Interviewer: How does a small protein grip a surface made largely of lysines and glycine backbone, with only a modest hydrophobic patch? That is the problem posed by this site on a SUI1 domain-containing protein from the Bacteroidota/Chlorobiota group.

The target is: MKNDKNRRERDGIVYSTSSDFEYQYNQEEEATTLPPQQQNLRVQLDKKSRGGKQVTLITGFIGKDEDLQTLAKLLKTKCGVGGNAKDGEILIQGDFREKIMAVLTDLRYKVKKIGG

The starting 64-residue minibinder is: SLSNMTDAELRQFAENMIDWKADEIGGLSKAEVQENVFRDLDDVLSPEMAEKAKAIAREFLAQQ

Designer: The binder's first helix lays Trp20 against the target's strand residues Val55, Leu91 and Gln93, while its second pairs Asp40 and Asp43 with Lys76 on a target helix. All structures and binding effects here are computed, not measured.

Interviewer: Each step mutates the running best binder. What does Asp43 to Lys do?

Designer: It is predicted to bind far worse. Asp43 forms a salt bridge with target Lys76, so a positive charge here probably brings repulsion. The variant has no reliable placement on the target.

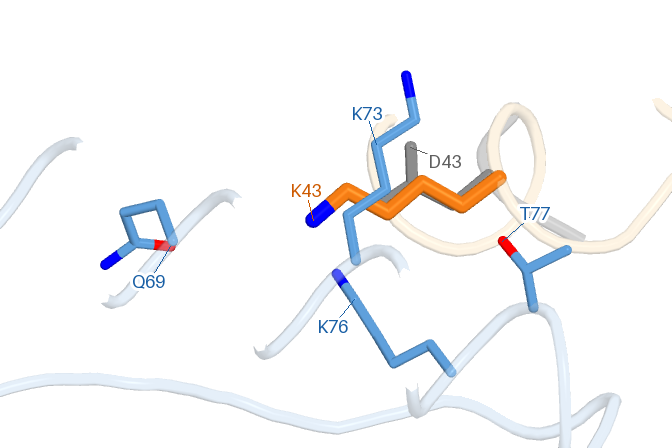
Asp43 to Lys is overlaid on the earlier pose, with the old side chain gray, the new one orange, and target residues including Lys73 and Lys76 blue. Here and below, any dashes link polar atoms that lie close in one sampled model; a bond that most other predictions lack is treated as absent in the text.

Interviewer: And Glu24 to Tyr, in the first helix?

Designer: Predicted affinity is higher, and this becomes the running best. The glutamate's salt bridge with target Arg50 gives way to a hydrogen bond with target Asp46 and packing against Val55 and Leu91. Tyrosine seems suited to covering that hydrophobic patch while reaching its polar rim.

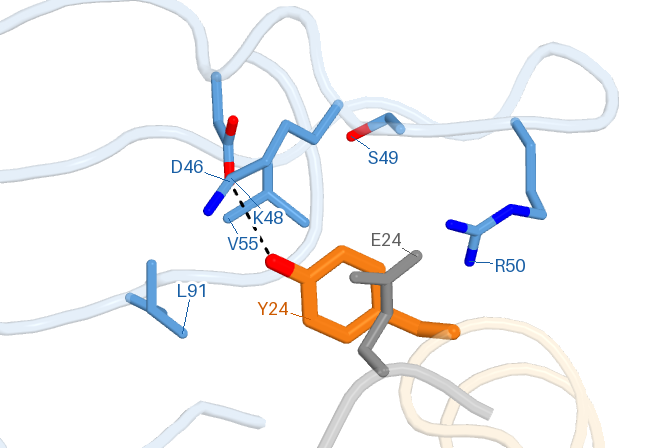
Glu24 to Tyr is shown with target Asp46, Arg50, Val55 and Leu91.

Interviewer: What about Asp43 to Asn?

Designer: Predicted affinity is about the same, so Asp43 stays. The amide loses the salt bridge to target Lys76 but hydrogen-bonds to Thr77 and the backbone of Lys73 on the same helix. Neutral polar contacts can apparently stand in for the charge.

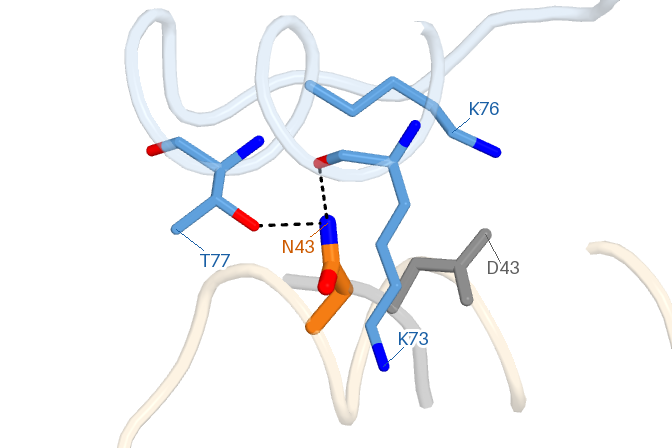
Asp43 to Asn is shown with target Lys73, Lys76 and Thr77.

Interviewer: How does Asp19 to Trp fare, in the first helix?

Designer: The calculation disfavors it. A salt bridge with target Lys53 becomes simple packing, and binder Asp23 stops packing against that lysine. A bulky ring seems a poor substitute for a polar partner.

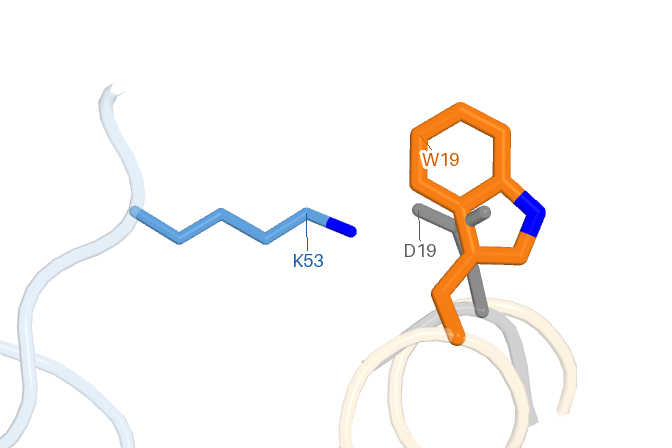
Asp19 to Trp appears beside target Lys53.

Interviewer: Suppose Trp20 to Asp, Lys21 to Leu and Asp43 to Trp come together?

Designer: Predicted affinity is far lower, with no dependable bound structure. In the running best, Trp20 rests against target residues including Val55 and Gln93, Lys21 hydrogen-bonds to target Gln93 and the Gly83 backbone, and Asp43 pairs with target Lys76. Each mutation changes the chemistry behind those contacts, so none can be blamed alone.

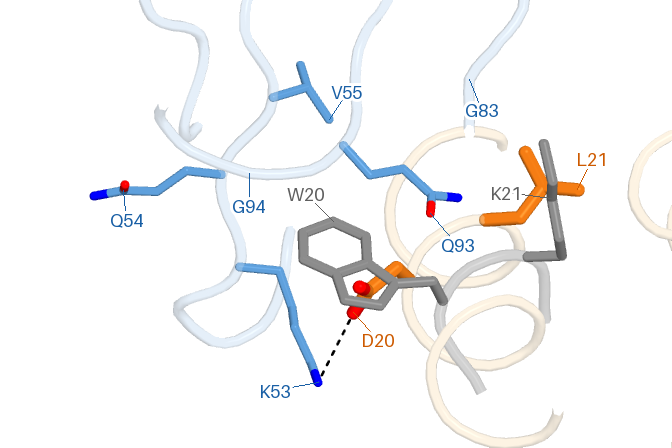
Trp20 to Asp and Lys21 to Leu are shown with target Val55, Gly83 and Gln93.

Interviewer: And Asp43 to Glu?

Designer: It is predicted to bind about equally well, and Asp43 remains. The longer acid still packs against target Lys73 and pairs with Lys76, whose flexible side chains probably absorb the extra length.

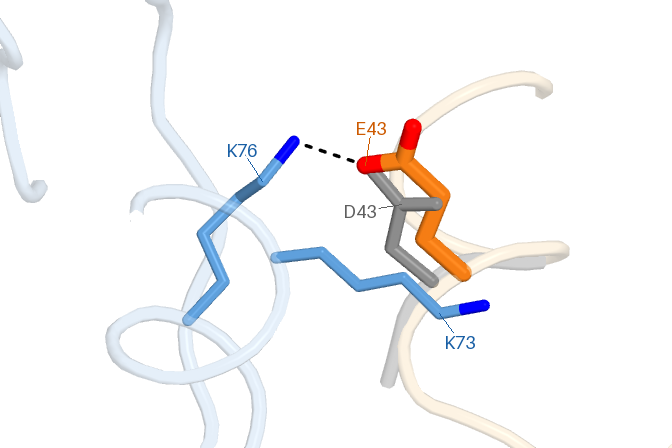
Asp43 to Glu appears with target Lys73 and Lys76.

Interviewer: What happens with Asp40 to Thr, a helical turn away?

Designer: It is strongly disfavored by the calculation. Asp40 pairs with target Lys76, lies against Gly82 and hydrogen-bonds to the Gly83 backbone. The variant cannot be placed with confidence, but a neutral, branched threonine probably cannot serve both the lysine and the backbone.

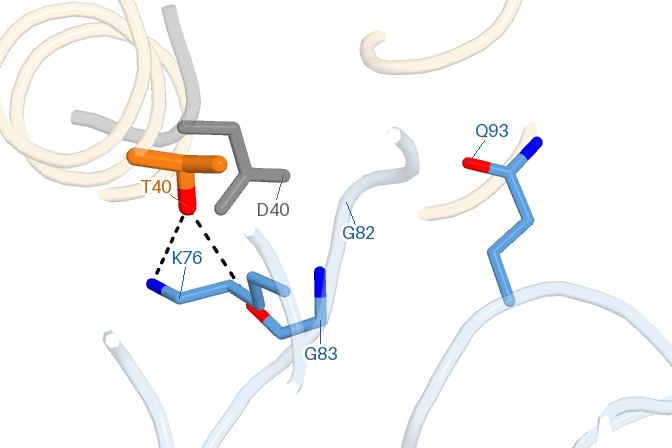
Asp40 to Thr is shown with target Lys76, Gly82 and Gly83.

Interviewer: What about combining Asp19 to Trp, Asp40 to Ser and Val44 to Glu?

Designer: That variant is predicted to bind far worse, and its position on the target is uncertain. It removes the acids that positions 19 and 40 offer to target Lys53 and Lys76, and puts a charge where Val44 packs against Lys76. Trp19 is already disfavored alone, but the other mutations' shares cannot be separated.

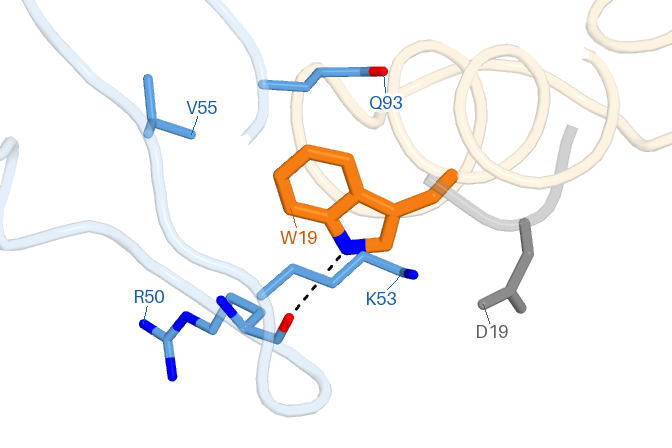
Asp19 to Trp is shown with target Arg50, Lys53, Val55 and Gln93.

Interviewer: And Val44 to Gln by itself, in the second helix?

Designer: Predicted affinity is much lower, and no convincing complex emerges. Valine sits against target Lys76, and my inference is that this spot suits a compact nonpolar group better than a long polar one.

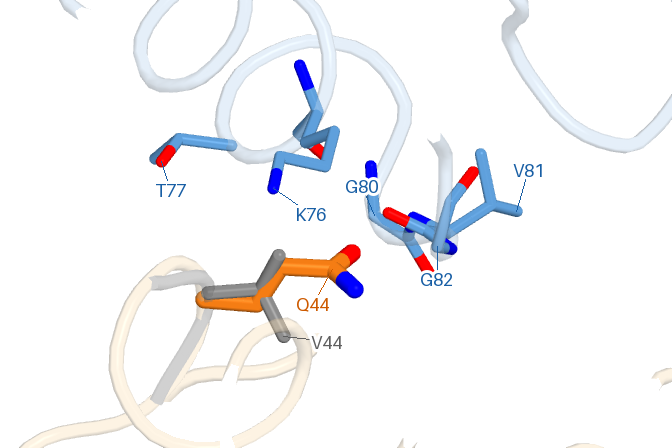
Val44 to Gln is overlaid on the earlier pose near target Lys76, Gly80 and Val81.

Interviewer: Back in the first helix, what does Asp23 to Asn do?

Designer: It is predicted to bind far better, and joins Tyr24 in the running best. Asp23 has a salt bridge with target Lys53, whereas Asn23 makes no lasting target contact. Binder Tyr24 gains packing against target Arg50 and Lys53 but loses its bond to Asp46, and binder Asp19 loses its salt bridge. These contacts do not readily explain the gain.

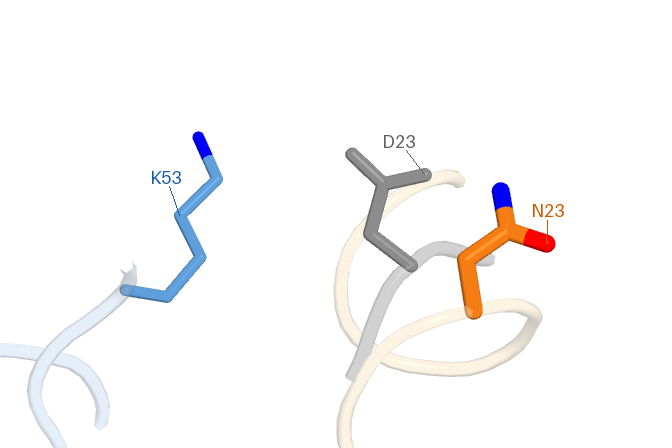
Asp23 to Asn appears beside target Lys53.

Interviewer: And Asn16 to Asp, in the same helix?

Designer: The calculation strongly disfavors it. Asparagine only grazes target Lys53, and aspartate only grazes Gln93. Elsewhere, binder Tyr24 regains contacts, while binder Lys21 and Asn36 lose hydrogen bonds to target Gln93 and Asn84, respectively. The cost may be indirect, but its cause is unclear.

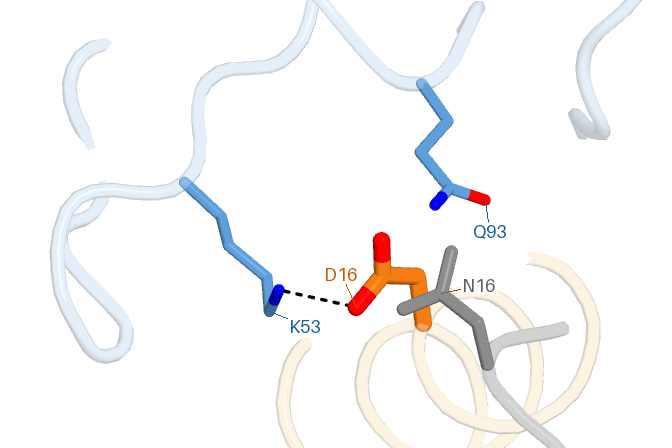
Asn16 to Asp is shown with target Lys53 and Gln93.

Interviewer: What comes of Phe13 to Met, Asn16 to Asp and Trp20 to Phe in one step?

Designer: Predicted affinity is far higher, and all three mutations enter the running best. Position 13 still just brushes target Gly80, and position 16 stays peripheral. Phe20 keeps the tryptophan's contacts with target Val55 and Gln93, drops Lys53, and adds Gly83, Asn84 and Leu91. Binder Asp19 and Tyr24 recover their bonds to target Lys53 and Asp46, although binder Lys21 loses some hydrogen bonds.

The smaller ring may fit the strands better, but no variant isolates it. Since Asp16 alone is strongly disfavored, a combination evidently cannot be judged from one member.

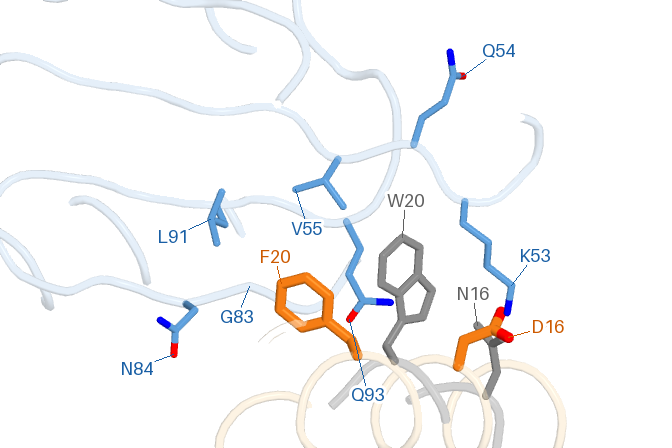
Trp20 to Phe and Asn16 to Asp are shown with target Lys53, Val55, Asn84, Leu91 and Gln93.

Interviewer: How does Asp40 to Leu fare?

Designer: It is predicted to bind far worse, with no trustworthy bound arrangement. Leucine's side chain can neither pair with target Lys76 nor hydrogen-bond to the Gly83 backbone. Together with the threonine result, this suggests that the carboxylate matters.

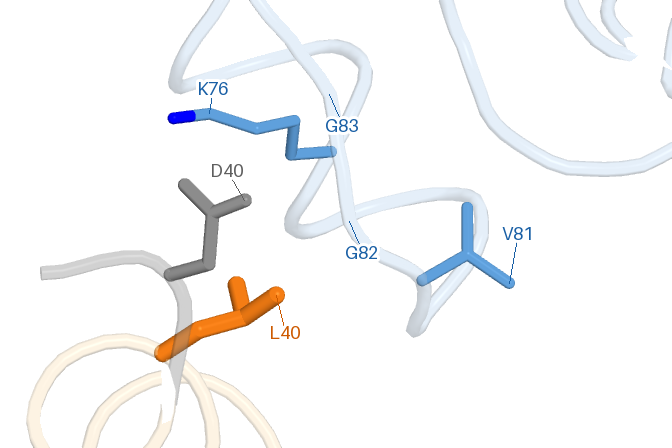
Asp40 to Leu appears with target Lys76, Gly82 and Gly83.

Interviewer: And Ile25 to Val, in the first helix?

Designer: The calculation has no clear preference, so Ile25 stays. Both side chains pack against target Asn84, and isoleucine's extra carbon seems to add little.

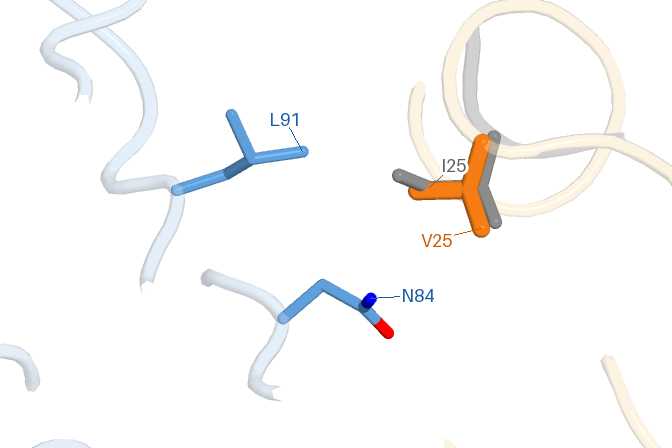
Ile25 to Val is shown with target Asn84 and Leu91.

Interviewer: What about Asp16 to Leu?

Designer: Predicted affinity hardly moves, and Asp16 is kept. Aspartate skims target Lys53 and Gln93, while leucine makes a backbone hydrogen bond with Gln93. In this background, neither side chain appears to contribute much.

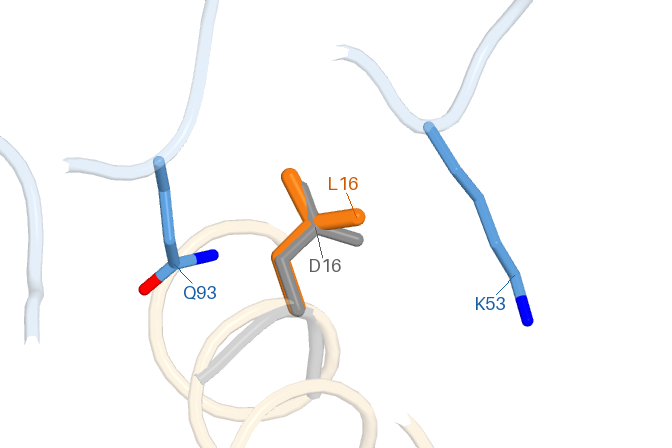
Asp16 to Leu appears with target Lys53 and Gln93.

Interviewer: And Asp19 to Gln?

Designer: It is predicted to bind about as well, leaving the running best unchanged. The salt bridge to target Lys53 becomes a hydrogen bond. Taken with the tryptophan result, this suggests that the lysine wants a polar partner, charged or not.

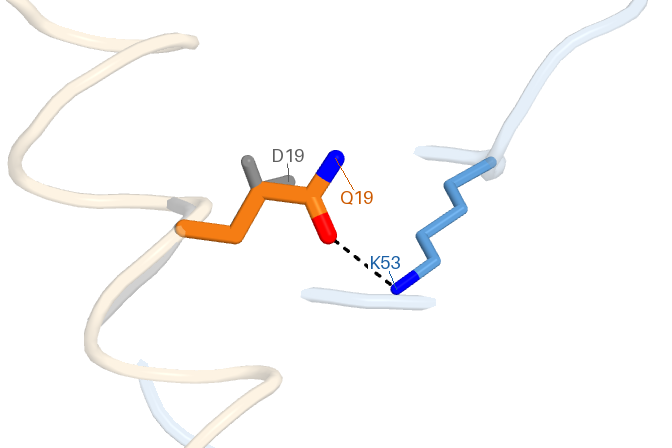
Asp19 to Gln is shown beside target Lys53.

Interviewer: What happens with Asp16 to Arg, Phe20 to Tyr and Tyr24 to Arg?

Designer: The combination is heavily disfavored by the calculation and has no reliable placement. Asp16 is peripheral, but Phe20 covers the target's hydrophobic patch, and Tyr24 engages target Asp46, Lys48 and Val55. The arginines may be repelled by this lysine-rich surface, and a hydroxyl at position 20 may be costly to bury, though these effects cannot be separated.

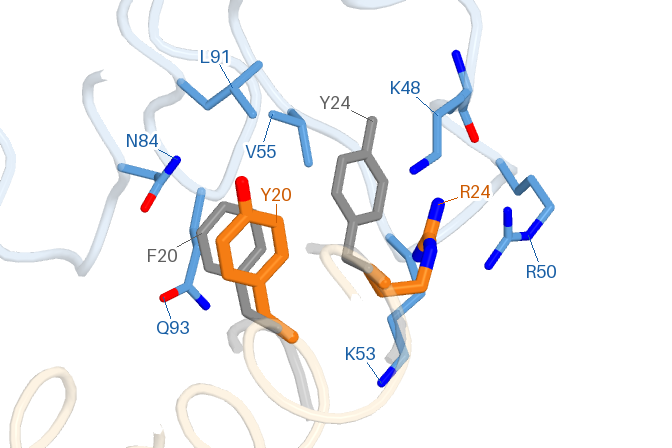
Phe20 to Tyr and Tyr24 to Arg are overlaid on the earlier pose near target Lys48, Arg50, Val55 and Leu91.

Interviewer: Which design ranks best overall?

Designer: The one carrying Met13, Asp16, Phe20, Asn23 and Tyr24. It is predicted to bind far better than the start, with a confidently modelled interface.

Its sequence is: SLSNMTDAELRQMAEDMIDFKANYIGGLSKAEVQENVFRDLDDVLSPEMAEKAKAIAREFLAQQ

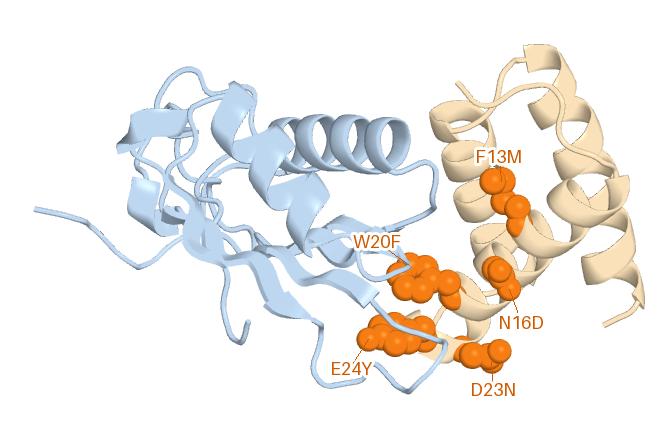
The whole final complex shows the target in pale blue and the binder in pale orange, with side chains that differ from the start as orange spheres.

Interviewer: So what does this target want from a binder?

Designer: On the binder's first helix, the predictions favor aromatic rings over the target's strands: Phe20 against Val55 and Leu91, and Tyr24 reaching from Val55 to Asp46. Around them, the best design has a polar residue at 19 for target Lys53, Lys21 bonded to the target's Gly83 backbone, and a branched nonpolar residue at 25 against target Asn84. Asparagine is strongly preferred to aspartate at 23, while the effect of position 16 seems to depend on its neighbors.

On the second helix, the predictions favor Asp40 linking target Lys76 to the Gly83 backbone, a compact valine at 44, and an acid or asparagine at 43. They argue against losing the carboxylate at 40, and against lysine at 43, glutamine at 44 or tryptophan at 19.